User: What surface of Ribonuclease P protein component 4 does this nanobody cover?

Target: MIHRNQDPKLQQIARERIDILFREAKLNPEYANRYVFLARKIAMKLNVKIPKEYKMRYCHNCYKYFTSKNVSIRTNAKTKAVEYRCKACGHANRYGYAREKV

Starting nanobody: QVQLVESGGGSVQAGGSLRLSCAASGSTFYFYATAWFRQAPGKGREGVAVIDEGIKYGDAVKGRFTISQDNAKNTLYLQMNSLKPEDTAMYYCAAIPMPPDASDYQRYELYLYWGQGTQVTVSS

The predicted pose of the binder on its target:
């Protein structure tokens, strides 16, 4: 017996649904926060990871979807990181850019 | 994470044309702001063109270069017309998941993913 969160067939369906939700979030800003919530719920339930490119599209403190209007971007040369500061909650979402350059 | 490979560079006489390509793998360009940068010998890396919530060009290339993106083929293009010797540089494809403010397109340090570059040489 395969548990639901270990079933490869169900996990692949979950990844496809997460992809759809993030495509719809980009197209529908009014619903984007709801789509992020649904994607996170699916990922938890089916034990799948949200890809890094989608994780970078929302705040990891308040989970609001980022637009050019609700985030500020800065770099820190000492840590070789980029920072996405959420304007809604003030959280700094940091990512390393030197390790991603290959 | 996305991986980027440039191609289409080469040598051309002034007035000629080249088309650069940047193939992406590992992820789709759909979720990225994408750009071309260039670096001439002894100079800093400068923004050439960017696609984010709109398209921006550097002043030196406006009207001569065209950036475009085919999401179905996951490929970014730079059509370079009326090439000049001062266009000689290593050209880089770059991407970042969050679109920068249009005024930030020249800030190369904001871009997380880079190709290895393709050389363009324009002789007089």
């Amino acid at each position: 017996m395969i548990h639901r969160n270990q079933d490869p067939k169900l996990q692949q369906i979950a990844r496809e649904r997460i992809d759809i939700l993030f495509r719809e979030a980009k197209l529908n800003p009014e619903y984007a926060n709801r789509y992020v919530f649904l994607a996170r719920k699916i990922a938890m339930k089916l034990n799948v990871k949200i890809p890094k490119e989608y994780k970078m599209r929302y705040c990891h403190n308040c989970y609001k979807y980022f637009t050019s209007k609700n985030v500020s971007i800065r770099t820190n040369a000492k840590t070789k990181a980029v920072e996405y500061r959420c304007k809604a909650c003030g959280h700094a979402n940091r990512y390393g850019y030197a390790r991603e350059k290959v | 994470q996305v991986q980027l490979v440039e191609s289409g560079g080469g040598s051309v006489q002034a007035g000629g044309s080249l088309r650069l390509s940047c193939a992406a793998s590992g992820s789709t360009f759909y979720f990225y702001a994408t750009a071309w940068f260039r670096q001439a010998p002894g100079k800093g890396r400068e923004g050439v063109a960017v696609i984010d919530e709109g398209i921006k060009y550097g002043d030196a290339v406006k009207g001569r270069f065209t950036i475009s993106q085919d999401n179905a083929k996951n490929t970014l293009y730079l059509q370079m017309n009326s090439l000049k010797p001062e266009d000689t540089a290593m050209y880089y494809c770059a991407a970042i998941p969050m679109p920068p403010d249009a005024s930030d397109y020249q800030r190369y340090e904001l871009y997380l993913y880079w190709g290895q570059g393709t050389q363009v040489t324009v002789s007089s």

Advisor: It covers a helical patch around target Phe22, Arg23, Glu53 and Met56, and neighbouring strands bearing Ile73, Val82 and Tyr84. CDR1 lies on the helices, while CDR3 reaches across to the strands. Numbering is sequential along each chain, not an antibody scheme. Every structure and outcome here is a computed prediction, with nothing measured in a lab.

User: What does P97S/P99T/R107Y do?

Advisor: In CDR3, Pro97 rests on target Met56 and hydrogen-bonds through its backbone to Arg57, while binder Pro99 and Arg107 only graze the target. The modelled interface deteriorates sharply, leaving no reliable pose. Losing both prolines may loosen the loop, though no mutation is isolated.

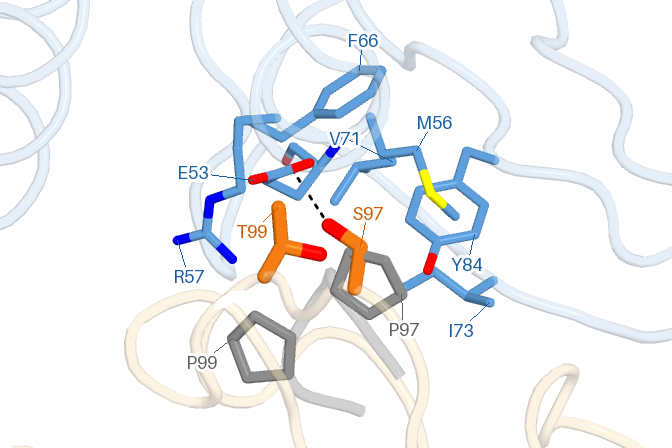
P97S and P99T near target Met56, Arg57 and Ile73, with old side chains gray, new ones orange and target residues blue. The close-ups each come from a single predicted structure, whose polar contacts are dashed; the text follows the consensus of the predictions, so the two can differ.

User: And R107D/L112W?

Advisor: Binder Arg107 skims target Ile73 and Thr75, and CDR3's Leu112 nestles against target Met56, Val82 and Tyr97. The interface deteriorates badly, and the binder's placement becomes uncertain. Tryptophan may be too bulky, or the charge reversal may hurt.

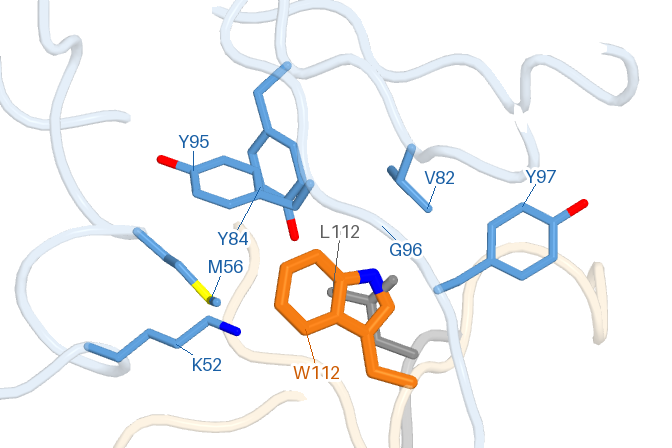
L112W among target Met56, Val82 and Tyr97.

User: What about Y32G?

Advisor: Tyr32 in CDR1 leans on target Glu53. The modelled interface deteriorates. Glycine keeps no steady contact, and although binder Arg107 gains a hydrogen bond to target Thr75, CDR1 loses contacts with target Phe22, Arg23 and Lys26. The tyrosine probably braces its loop.

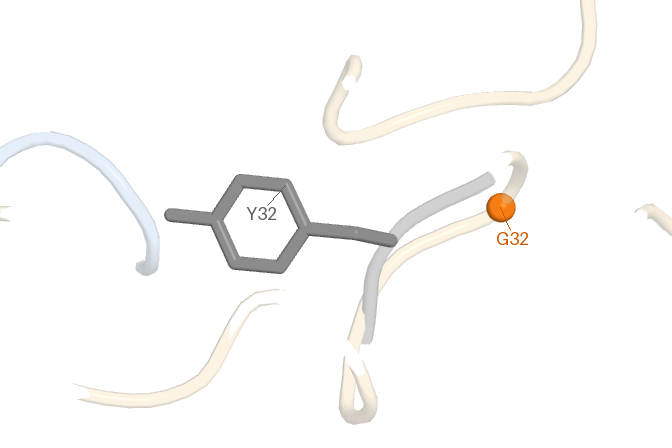
Y32G, with the old binder laid onto the new pose.

User: How does M98D fare?

Advisor: CDR3's Met98 sits against target Phe66, Val71 and Tyr84. The interface deteriorates severely, with no dependable pose. Burying a charge among these largely nonpolar side chains is likely costly.

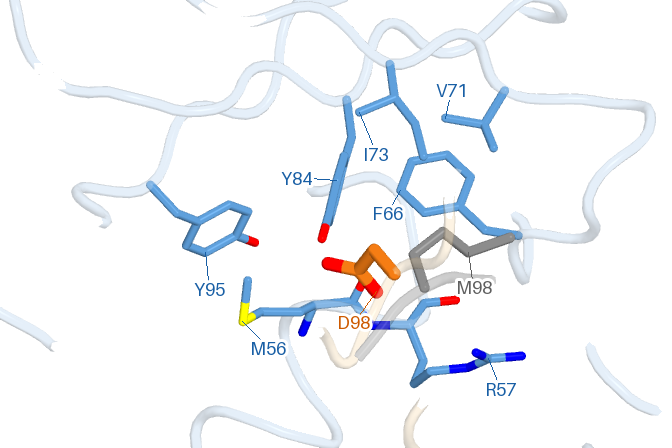
M98D laid onto the earlier pose, beside target Phe66, Val71 and Tyr84.

User: And E53V/Y113D?

Advisor: The binder's own Glu53, in CDR2, hydrogen-bonds to target Ser68, and CDR3's Tyr113 touches target Glu100. This candidate's interface deteriorates, and its pose is uncertain. Aspartate may repel Glu100, but losing the hydrogen bond could also matter.

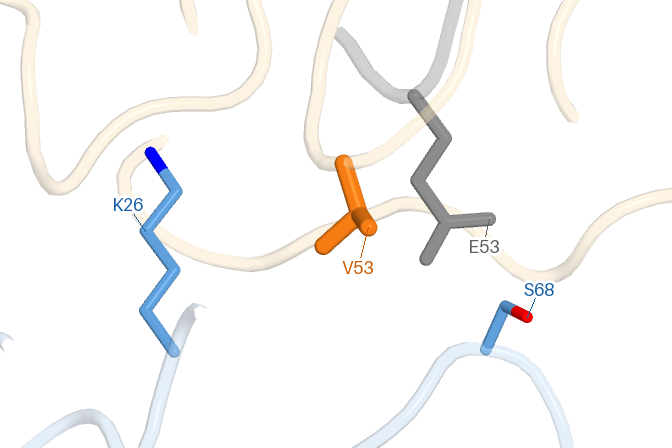
E53V near target Lys26 and Ser68.

User: What happens with E109Q?

Advisor: Glu109 in CDR3 lies against target Thr75. The modelled interface holds steady, so the incumbent, still the starting design, stays. Glutamine keeps that contact, suggesting the negative charge is dispensable.

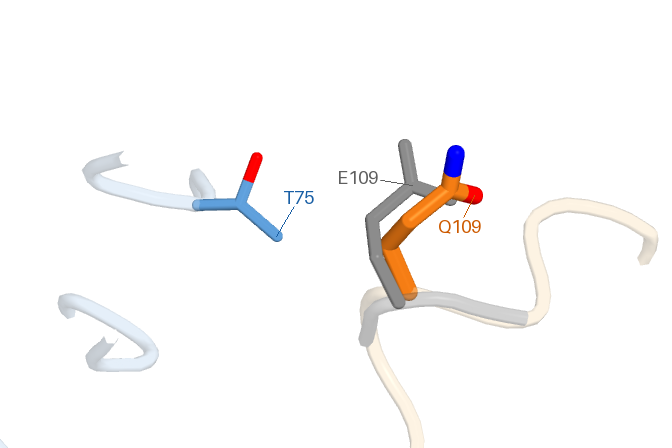
E109Q beside target Thr75.

User: And S27E/Y32K/P99W?

Advisor: CDR1's Ser27 hydrogen-bonds to target Glu53, which binder Tyr32 also touches, while binder Pro99 brushes target Arg57. A steep deterioration follows, with no clear pose. Repulsion between glutamates, the lost tyrosine and tryptophan's bulk are all possible causes.

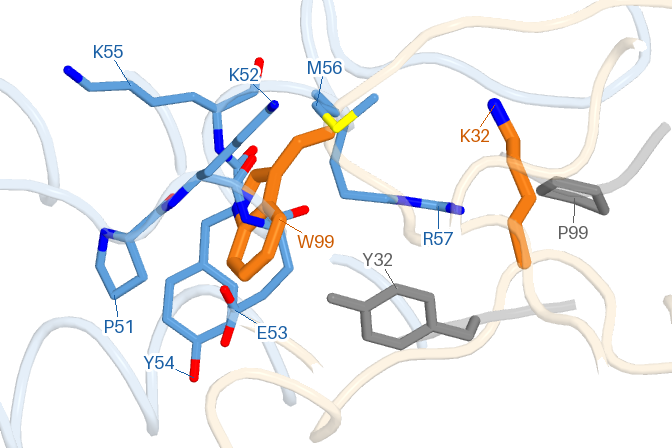
P99W and Y32K laid onto the earlier pose, near target Glu53, Met56 and Arg57.

User: What does L110R do?

Advisor: CDR3's Leu110 meets target Ile73. The interface deteriorates and the binder cannot be placed reliably, probably because a charged side chain suits this hydrophobic strand surface poorly.

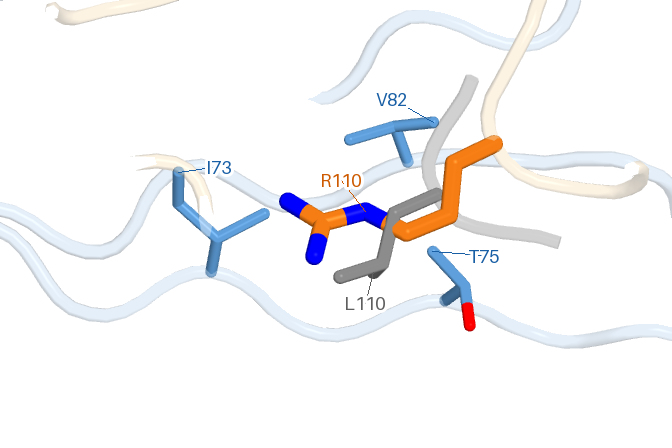
L110R near target Ile73, Thr75 and Val82.

User: How about F31P/L110W/Y111F?

Advisor: CDR1's Phe31 presses on target Phe22, Arg23 and Tyr54. Binder Leu110 meets target Ile73, and its neighbour Tyr111 has no lasting contact. The modelled interface deteriorates greatly, leaving the pose unresolved. Proline removes an aromatic ring and may distort CDR1, though the other mutations could contribute.

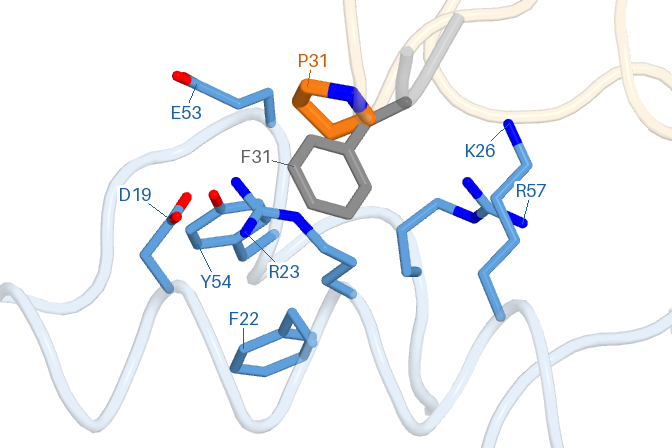
F31P facing target Phe22, Arg23 and Tyr54.

User: And E109R?

Advisor: Binder Glu109 rests on target Thr75. Here the modelled interface improves, and this candidate becomes the incumbent. Arg109 lies against target Tyr97, and binder Arg107 gains a hydrogen bond to Thr75, while contacts with target Ser68 and Val71 lapse. Since glutamine makes little difference, arginine's reach and liking for aromatic rings probably matter more than removing the acid.

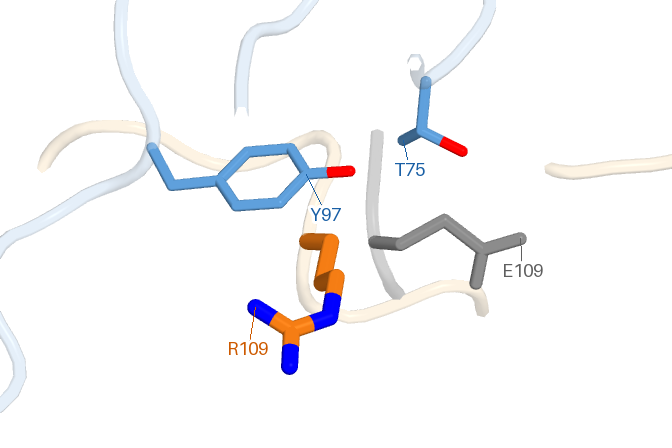
E109R with target Thr75 and Tyr97.

User: What about T28I/Y32E/L112W?

Advisor: CDR1's Thr28 grazes target Arg23, its Tyr32 touches target Glu53, and binder Leu112 now contacts target Met56 and Tyr95. The interface deteriorates heavily, with no trustworthy pose. Glutamate may repel target Glu53 and tryptophan may crowd its site, but the effects cannot be separated.

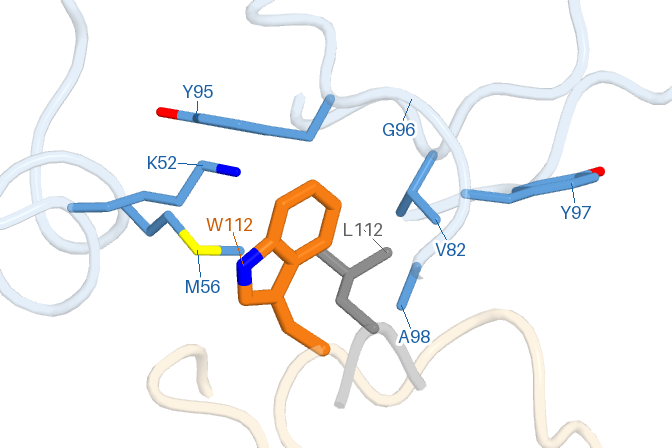
L112W near target Met56, Val82 and Tyr95.

User: And Y30F/P99S?

Advisor: CDR1's Tyr30 lies along target Arg23 and Lys26, with a backbone hydrogen bond to the latter. Binder Pro99 skims target Arg57 and Ile73. The interface improves, so both mutations carry forward. Phe30 keeps those contacts and adds target Leu27, while Ser99 only brushes Ile73. A ring without a hydroxyl plausibly suits the leucine, though neither mutation is tested alone.

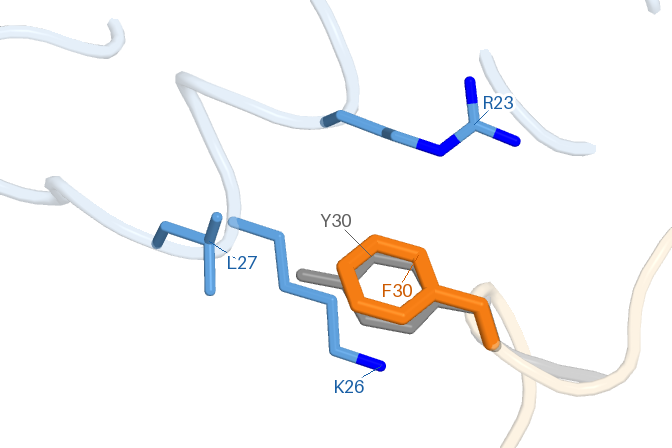
Y30F against target Arg23, Lys26 and Leu27.

User: What does M98L do?

Advisor: Binder Met98 now touches target Phe66, Thr67, Ile73 and Tyr84. The modelled interface is essentially unchanged, and methionine stays. Leucine drops Thr67 but adds a backbone hydrogen bond to Tyr84, so a similarly sized hydrophobic residue seems acceptable.

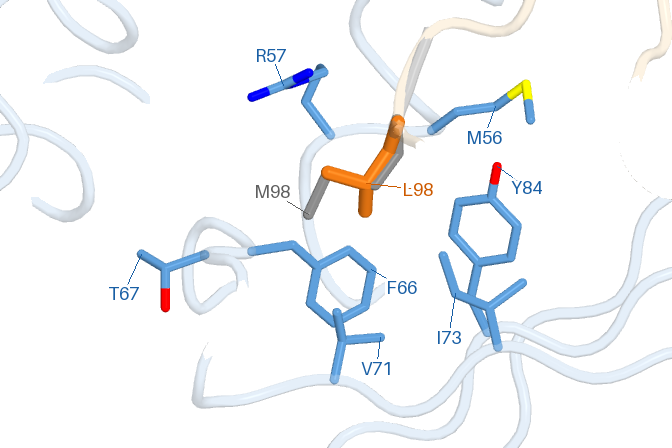
M98L among target Phe66, Ile73 and Tyr84.

User: And F30D/M98Y/Y108H?

Advisor: Binder Phe30 covers target Arg23, Lys26 and Leu27, binder Met98 occupies the patch around target Phe66, and CDR3's Tyr108 has no steady partner. The interface deteriorates drastically, without a credible pose. Aspartate likely forfeits the ring's packing, and tyrosine may not fit where methionine does.

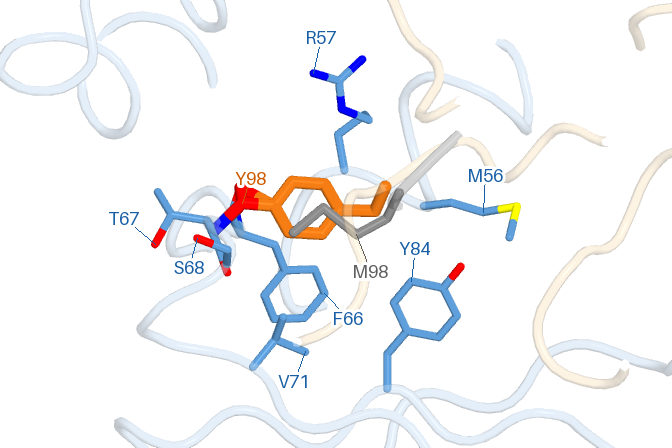
M98Y near target Phe66, Val71 and Tyr84.

User: How about S99T?

Advisor: Binder Ser99 lightly touches target Ile73. The interface stays about level, and the incumbent remains. Threonine is just as peripheral, which may explain the tolerance, although binder Leu110 loses a contact with target Thr75.

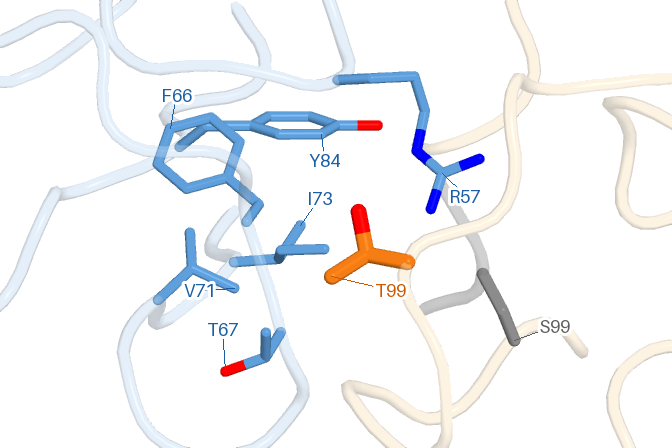
S99T near target Arg57 and Ile73, with the old binder laid onto the new pose.

User: And T28F?

Advisor: Binder Thr28 just reaches target Arg23. The modelled interface deteriorates. Phenylalanine finds no steady partner, and binder Ser27 and Pro97 both lose hold of target Glu53, though binder Met98 regains target Val71. The large ring may shift CDR1.

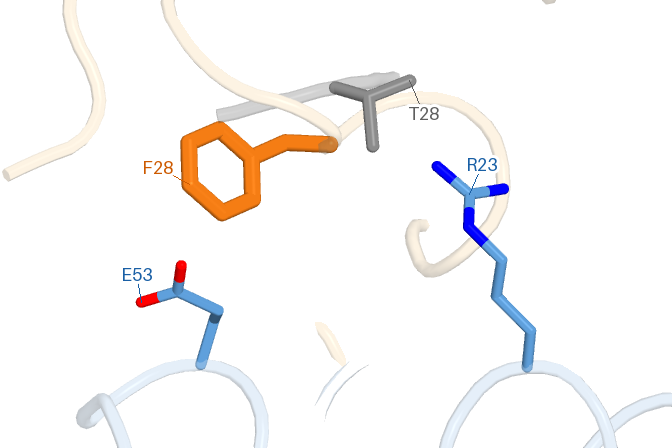
T28F near target Arg23 and Glu53.

User: What happens with I96V/S99P/L112F?

Advisor: In CDR3, Ile96 grazes target Tyr84, Ser99 grazes target Ile73, and Leu112 rests on target Met56 and Tyr97. The modelled interface improves, making this the incumbent. Phe112 contacts target Met56, Val82 and Tyr95, while Val96 and Pro99 stay marginal. Binder Pro97 gains packing against target Arg57, and binder Leu110 leaves target Thr75. Phenylalanine may fill its site better and proline may stiffen the loop, but the credit belongs to the set.

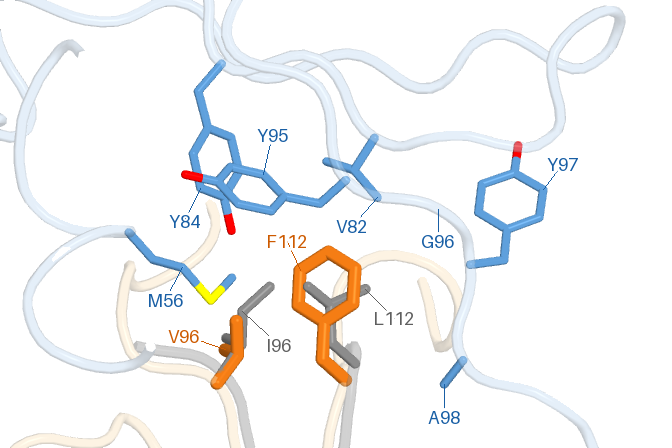
L112F and I96V near target Met56, Val82, Tyr84 and Tyr95.

User: And Y111S?

Advisor: Binder Tyr111 makes only glancing contact with target Ala98. The interface deteriorates sharply, and no reliable pose remains. Target contacts do not explain this; perhaps the ring supports the fold of CDR3.

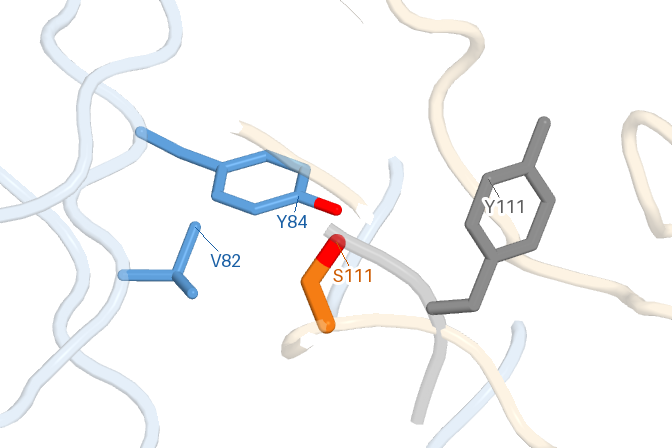
Y111S with target Val82 and Tyr84.

User: Which design is best overall, and what does this target want?

Advisor: The best carries Y30F/I96V/E109R/L112F, with Pro99 restored. Its modelled interface is confidently placed and greatly improved over the start.

Final nanobody: QVQLVESGGGSVQAGGSLRLSCAASGSTFFFYATAWFRQAPGKGREGVAVIDEGIKYGDAVKGRFTISQDNAKNTLYLQMNSLKPEDTAMYYCAAVPMPPDASDYQRYRLYFYWGQGTQVTVSS

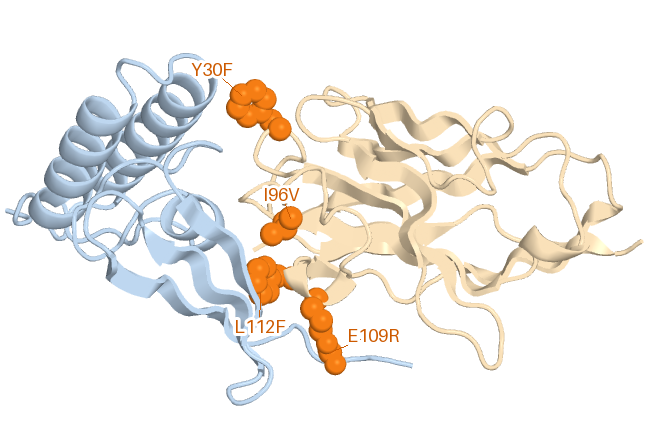
The final complex, with the target pale blue, the binder pale orange and side chains that differ from the start as orange spheres.

The predictions favor an aromatic CDR1 on the helices: Phe30 against target Arg23, Lys26 and Leu27, Phe31 against target Phe22 and Tyr54, and Tyr32 joining the hydrogen-bonding Ser27 at target Glu53.

In CDR3, they favor Pro97 on target Met56 and Arg57, methionine or leucine at binder position 98 against target Phe66 and Tyr84, and hydrophobic Leu110 and Phe112 around target Val82. Arginine at binder position 109, reaching target Tyr97, is the only gain shown by a lone mutation.

They disfavor aspartate at binder position 98, arginine at 110, phenylalanine at 28, and stripping the ring from Tyr32 or Tyr111, even though the latter hardly meets the target. Tryptophan at binder position 112 is also suspect, although it appears only alongside other mutations.